The target is an N-acetyltransferase from an FCB group bacterium, possibly just one domain of it. The binder, an antibody Fv, is modelled against a site made largely of strands, with neighboring loops and helices.

Target sequence: MVNHDIKLSEQDHKGRAYLEIDGQTRAEMTYSLAGSKLLIIDHTEVDESLQGQGVGRKLLDKVIELVRERKLKVLPLCPYAKAQFEKDENIQDVLRGK

Starting antibody: VH: QVQLTESGPGLVAPSQSLSITCTVSGFSLTRSPIHWVRQPPGKGLEWLVVIWSDGQKSYNSALKSRLSISKDNSKSQVFLKMNSLQTDDTAMYYCARGLHAGYWGQGTTLTVSS VL: DIELTQSPATLSVTPGDSVSLSCRASQSVDVLLHWYQQKSHESPRLLIKYASLLESGIPSRFSGSGSGTDFTLSINSVETEDFGMYFCQQIYGGPYTFGGGTKLEIK

The site mixes nonpolar residues (Ala34, Ile40, Leu75, Leu77, Pro79) with acids (Asp42, Glu45, Asp47), histidines (His13, His43) and bases (Lys14, Arg96). Numbering runs sequentially along each chain, without an antibody numbering scheme.

Every structure and outcome here comes from prediction, not from measurement. Each trial modifies the working design, the best so far, and is compared with it; replacements carry forward only where stated.

## Trial 1: Two glycines

What does heavy-chain p.Ser32Gly / light-chain p.Asp30Gly do? Ser32 grazes target His43, while Asp30, in CDR-L1, forms a salt bridge with target Arg96.

Result: Predicted binding is weaker, with no reliable pose. Glycine cannot make the salt bridge and may loosen both loops, but the replacements cannot be judged separately.

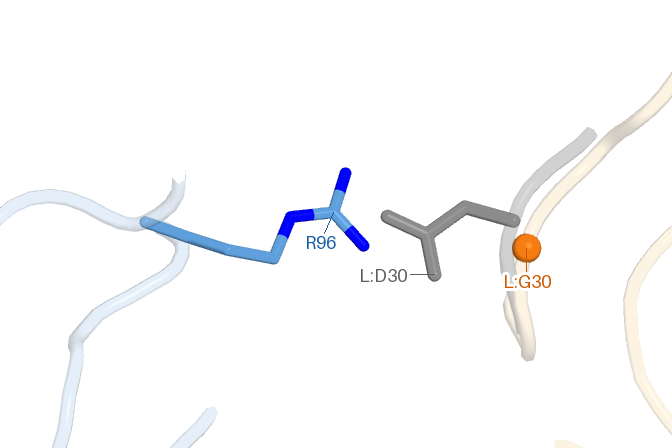
Light-chain p.Asp30Gly near target Arg96, with the old side chain gray, the new one orange and target residues blue. The close-ups each come from a single predicted structure, whose polar contacts are dashed; the text follows the consensus of the predictions, so the two can differ.

## Trial 2: Aromatics in CDR-H1

How does heavy-chain p.Arg31Phe / p.Ser32Tyr fare? Arg31 pairs with target Glu45 and Asp47 and makes a backbone hydrogen bond to His43, which Ser32 only brushes.

Result: Predicted affinity increases, and this becomes the working design. Phe31 rests against Glu45, while Tyr32 lies against His43 and hydrogen-bonds to it. Together the rings apparently outweigh the lost salt bridges, which can be worth little when exposed to water.

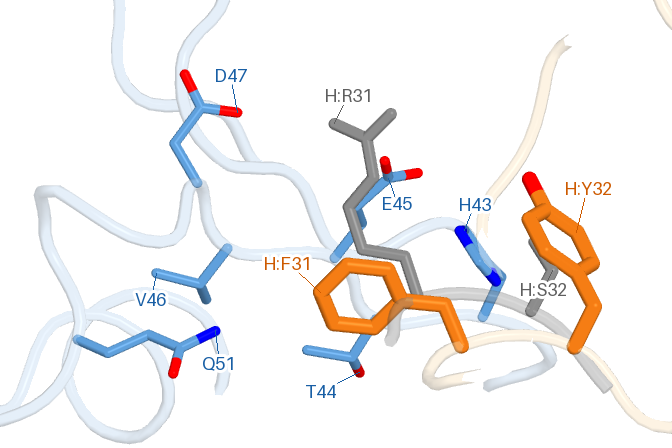
Heavy-chain p.Arg31Phe / p.Ser32Tyr with target His43, Glu45 and Asp47.

## Trial 3: Valine in CDR-H3

What follows from heavy-chain p.Leu99Val, which shortens a side chain resting on target Leu77?

Result: The replacement is predicted to be harmless, with no clear gain, and is not kept. Val99 touches Leu77 and Asp42, so a smaller aliphatic group seems sufficient.

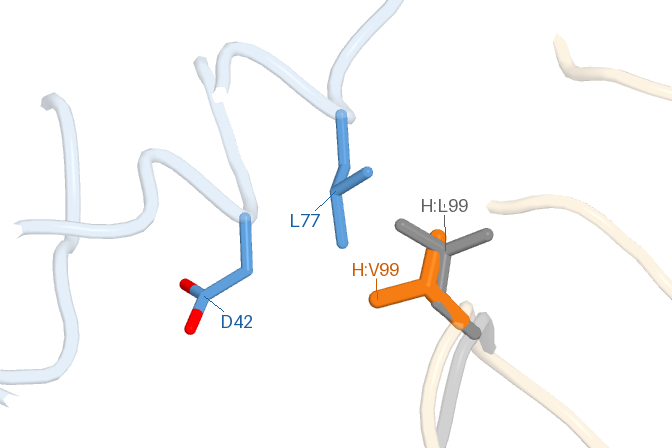
Heavy-chain p.Leu99Val with target Asp42 and Leu77.

## Trial 4: A hydroxyl and a valine

What about heavy-chain p.Phe31Tyr / p.Leu99Val? Phe31 contacts target Glu45, and Leu99 contacts Leu77.

Result: Predicted affinity is essentially unchanged, so the working design stands. Val99 still meets Leu77. Tyr31 touches His43, Glu45 and Val46, with backbone-mediated hydrogen bonds to His43 and Val46. These bonds may merely repay the cost of shedding water.

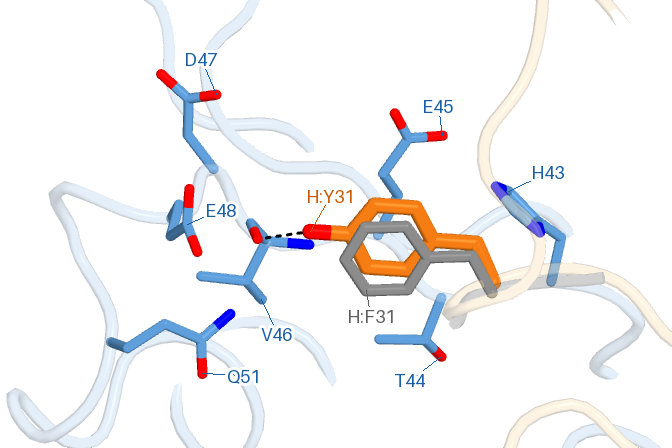
Heavy-chain p.Phe31Tyr with target His43, Glu45 and Val46.

## Trial 5: Tryptophan and tyrosine

How does heavy-chain p.Leu99Trp / light-chain p.Leu54Tyr compare? Leu99 sits against target Leu77, and Leu54, in CDR-L2, makes a backbone hydrogen bond to target His13.

Result: The pair is disfavored by the calculation. Trp99 hydrogen-bonds to the Asp42 backbone but gives up Leu77, and Tyr54 only skims His13. Either lost contact could be responsible.

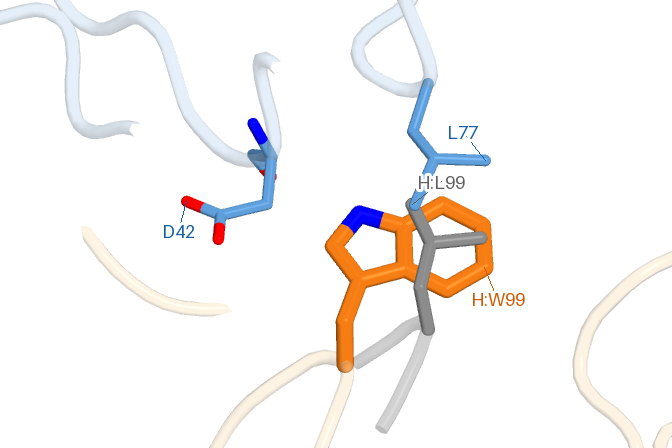
Heavy-chain p.Leu99Trp with target Asp42 and Leu77.

## Trial 6: Rings for leucines

What happens with heavy-chain p.Leu99Tyr / light-chain p.Leu53Phe? Leu99 meets target Leu77, while Leu53, in CDR-L2, lies against target His13 and Ala34.

Result: The variant is predicted to bind far worse and cannot be placed with confidence. A rigid ring may fit poorly at either position.

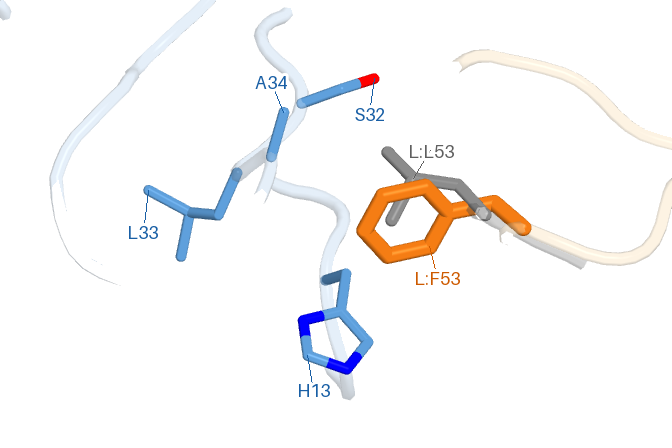
Light-chain p.Leu53Phe with target His13, Ser32, Leu33 and Ala34.

## Trial 7: Two positions in CDR-L2

What does light-chain p.Tyr50Asp / p.Leu53Tyr do? Tyr50 covers target Ser32, Ile40 and Leu77; Leu53 touches His13 and Ala34.

Result: Predicted affinity decreases sharply, and the pose is uncertain. Aspartate would put a charge on a largely nonpolar patch, and Tyr53 may crowd its neighbors.

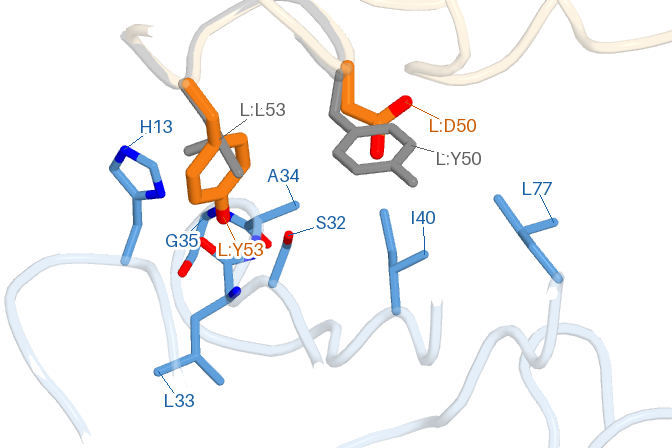
Light-chain p.Tyr50Asp / p.Leu53Tyr, laid onto the earlier pose, with target His13, Ser32, Ala34, Ile40 and Leu77.

## Trial 8: Asparagine and tryptophan

How does heavy-chain p.Leu99Asn / light-chain p.Val31Trp fare? Leu99 contacts target Leu77, and Val31, in CDR-L1, lightly touches target Ala34, Leu38 and Ile40.

Result: The combination is predicted to be very harmful, leaving no dependable pose. A polar amide is a poor partner for Leu77, and tryptophan may lack room, though neither explanation is tested alone.

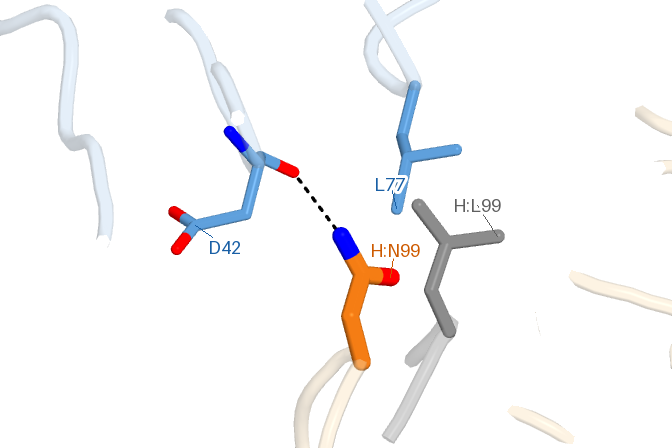
Heavy-chain p.Leu99Asn with target Asp42 and Leu77.

## Trial 9: Tyrosine and proline

What comes of light-chain p.Asp30Tyr / p.Leu53Pro? Asp30 pairs with target Arg96, and Leu53 rests on His13 and Ala34.

Result: Predicted binding is much weaker, with no trustworthy placement. Tyrosine removes the negative charge, while proline may distort CDR-L2.

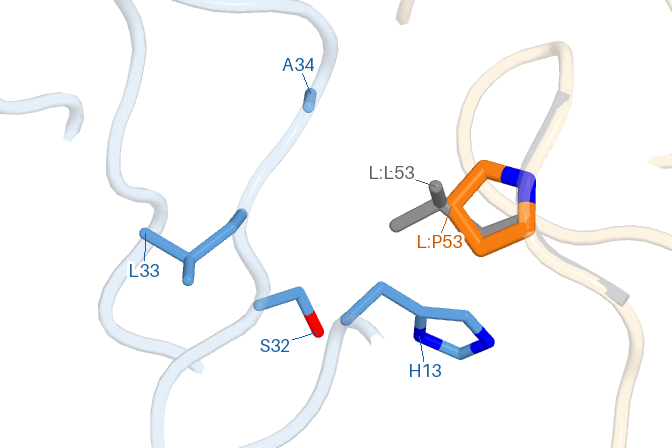
Light-chain p.Leu53Pro, laid onto the earlier pose, with target His13 and Ala34.

## Trial 10: Serine in CDR-L1

What does light-chain p.Asp30Ser do to the partner of target Arg96?

Result: The calculation strongly disfavors it and finds no convincing pose. This single replacement suggests that a small, neutral polar group cannot stand in for the carboxylate.

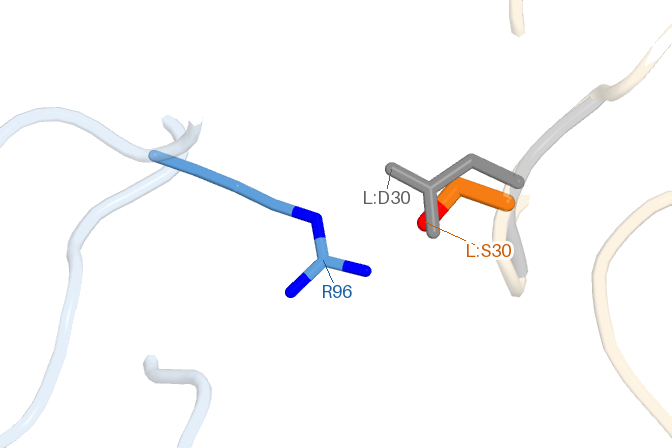
Light-chain p.Asp30Ser, laid onto the earlier pose, with target Arg96.

## Trial 11: Lysine in CDR-H1

What is the effect of heavy-chain p.Thr30Lys, where threonine makes no steady target contact?

Result: The replacement is predicted to be helpful and joins the working design. Lys30 forms a salt bridge with target Glu48, in a helix. Its length and charge probably extend the interface without sacrificing an existing contact.

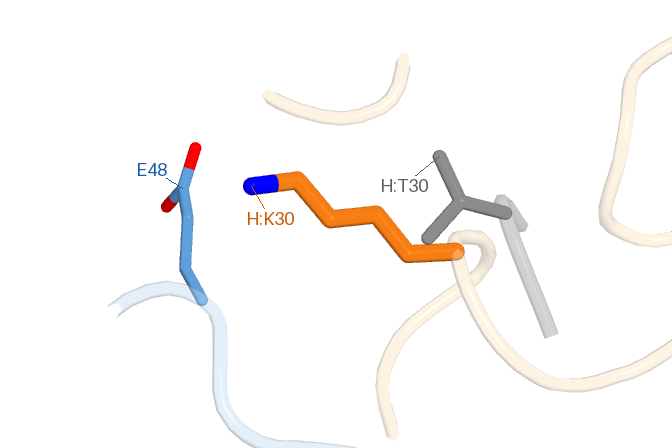
Heavy-chain p.Thr30Lys with target Glu48.

## Trial 12: Phenylalanine in CDR-L1

How does light-chain p.Asp30Phe fare in place of the salt bridge to target Arg96?

Result: Predicted affinity decreases steeply, and no pose is reliable. Aromatic rings can stack against arginine, but every variant lacking Asp30 is disfavored, which points to a need for its charge.

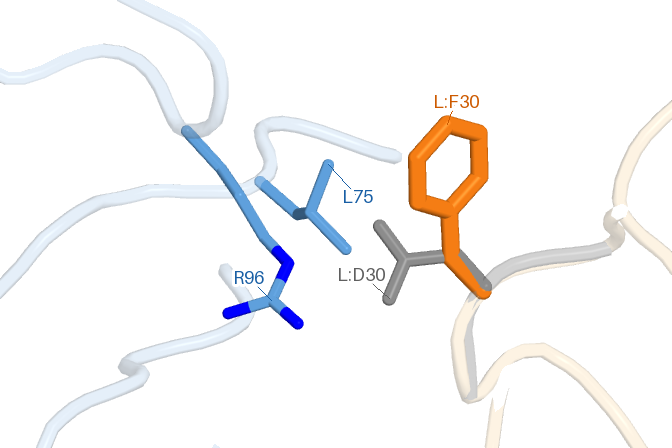
Light-chain p.Asp30Phe, laid onto the earlier pose, with target Leu75 and Arg96.

## Trial 13: Valine and arginine

What follows from heavy-chain p.Leu99Val / light-chain p.Leu54Arg? In the working design, Leu99 contacts target Asp42 and Leu77, while Leu54 grazes target His13.

Result: Predicted binding is stronger, and both replacements carry forward. Val99 keeps the same partners, Arg54 makes a backbone hydrogen bond to His13, and heavy-chain Asp54 now touches target Pro79. Valine's earlier neutrality hints that arginine contributes, but arginine is never tried alone, and leucine has made that backbone bond too.

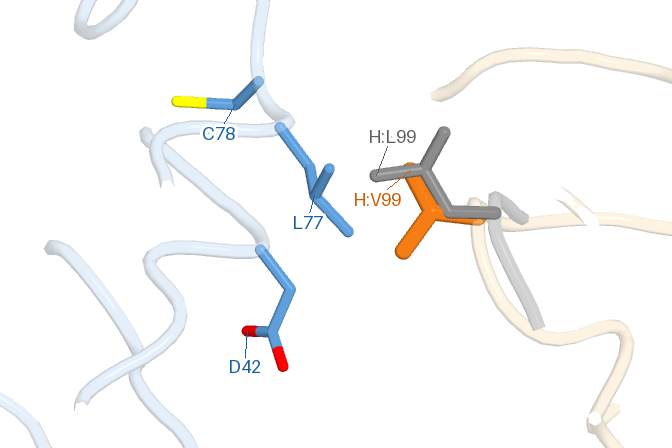
Heavy-chain p.Leu99Val with target Asp42, Leu77 and Cys78.

## Trial 14: Isoleucine and valine

What about light-chain p.Leu32Ile / p.Leu53Val? Leu32, in CDR-L1, lies against target Leu75 and Leu77, and Leu53 against His13 and Ala34.

Result: This variant is predicted to bind much worse. Ile32 keeps only Leu75, and Val53 shifts to Lys14. Heavy-chain Val99 loses Asp42, and light-chain Arg54 loses its His13 bond. Side chains that branch nearer the backbone seem unable to reproduce leucine's fit.

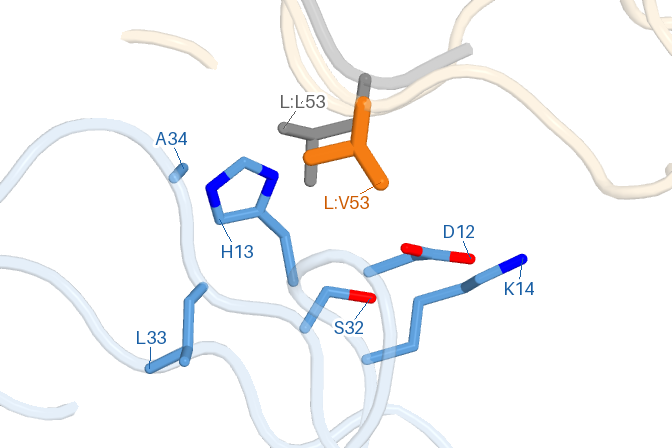
Light-chain p.Leu53Val with target His13, Lys14 and Ala34.

## Trial 15: Asparagine and leucine

How does heavy-chain p.Tyr32Asn / light-chain p.Arg54Leu compare? Tyr32 lies against target His43 and hydrogen-bonds to it; Arg54 has a backbone bond to target His13.

Result: The pair is strongly disfavored by the calculation. Asn32 keeps the hydrogen bond without the packing, and Leu54 merely brushes His13 and Lys14. Elsewhere in the heavy chain, Lys30 trades Glu48 for Gln51, Phe31 gains Thr44 but loses a backbone bond to His43, and Asp54 leaves Pro79. The ring may help position CDR-H1, although the arginine is removed as well.

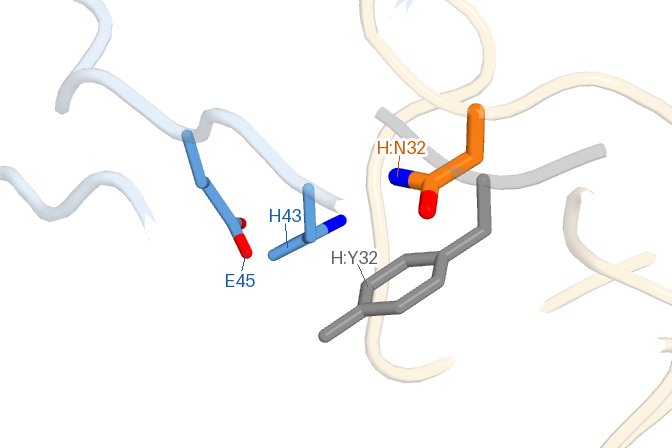
Heavy-chain p.Tyr32Asn with target His43 and Glu45.

## Trial 16: Threonine and valine

What does light-chain p.Val31Thr / p.Leu53Val do? Val31 skims target Ala34, Leu38 and Ile40, while Leu53 contacts His13 and Ala34.

Result: Predicted binding is far weaker. Thr31 keeps the same light contacts, but Val53 again moves to Lys14. Light-chain Arg54 and Ser56 lose their hydrogen bonds to His13 and Lys14, respectively. The repeated shift makes Val53 the likelier cause.

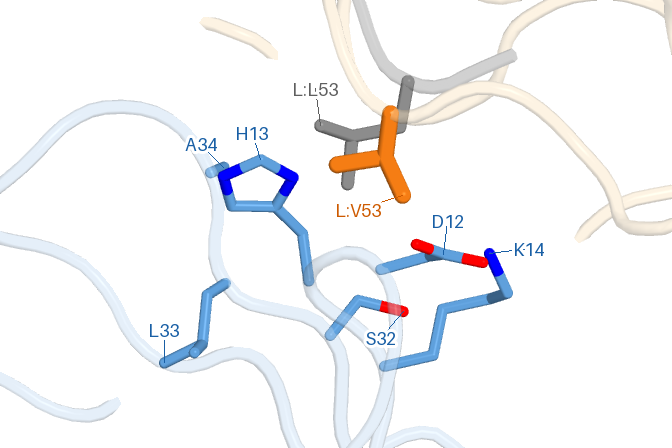
Light-chain p.Leu53Val with target His13, Lys14, Ser32 and Ala34.

## Trial 17: Valine in CDR-H1

What happens with heavy-chain p.Leu29Val, where leucine has no steady target contact?

Result: The replacement is favored by the calculation and is kept. Val29 makes no steady contact either, and light-chain Arg54 loses its His13 bond. The contacts do not explain the gain.

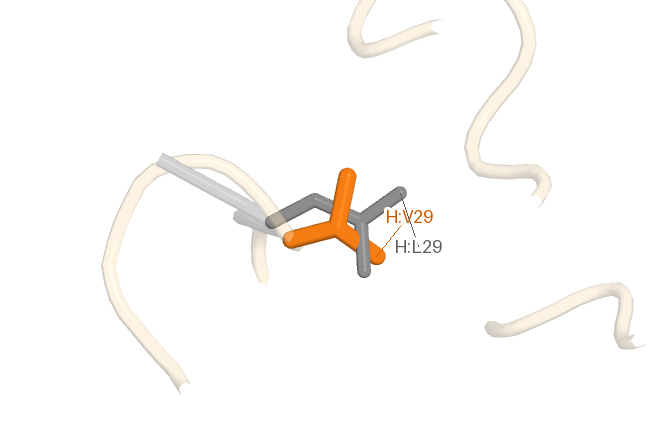
Heavy-chain p.Leu29Val, with no target residue close enough to be drawn.

## What this target wants

The best design overall carries heavy-chain p.Leu29Val / p.Thr30Lys / p.Arg31Phe / p.Ser32Tyr / p.Leu99Val and light-chain p.Leu54Arg. It is predicted to bind far better than the starting antibody, with a confidently modelled interface.

Final antibody: VH: QVQLTESGPGLVAPSQSLSITCTVSGFSVKFYPIHWVRQPPGKGLEWLVVIWSDGQKSYNSALKSRLSISKDNSKSQVFLKMNSLQTDDTAMYYCARGVHAGYWGQGTTLTVSS VL: DIELTQSPATLSVTPGDSVSLSCRASQSVDVLLHWYQQKSHESPRLLIKYASLRESGIPSRFSGSGSGTDFTLSINSVETEDFGMYFCQQIYGGPYTFGGGTKLEIK

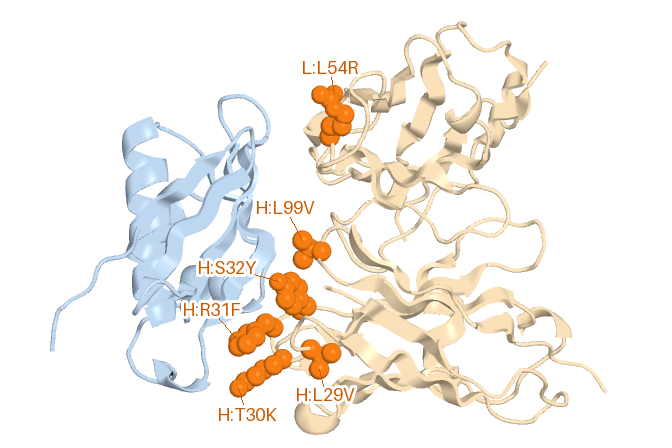
The final complex, with the target pale blue, the binder pale orange and side chains that differ from the start as orange spheres.

In the heavy chain, the predictions favor a long positive side chain at 30 for target Glu48, an aromatic at 31 for Glu45 and Val46, and tyrosine at 32 for His43. Leucine or valine at 99 suits Leu77, while Trp52 and Asp54 meet Pro79. Val29 is favored for unclear reasons.

In the light chain, they favor Asp30 opposite target Arg96, Leu32 on Leu75 and Leu77, Tyr50 across Ser32, Ile40 and Leu77 with a hydrogen bond to Asp42, and Leu53 against His13, Leu33 and Ala34. Ser56 hydrogen-bonds to Lys14, and Arg54 belongs to a favored pair despite making no lasting contact.

The clearest thing to avoid is removing the charge of light-chain Asp30. Replacing light-chain Leu53, or putting an aromatic or polar residue at heavy-chain 99, is also disfavored each time, though only in combination with other replacements.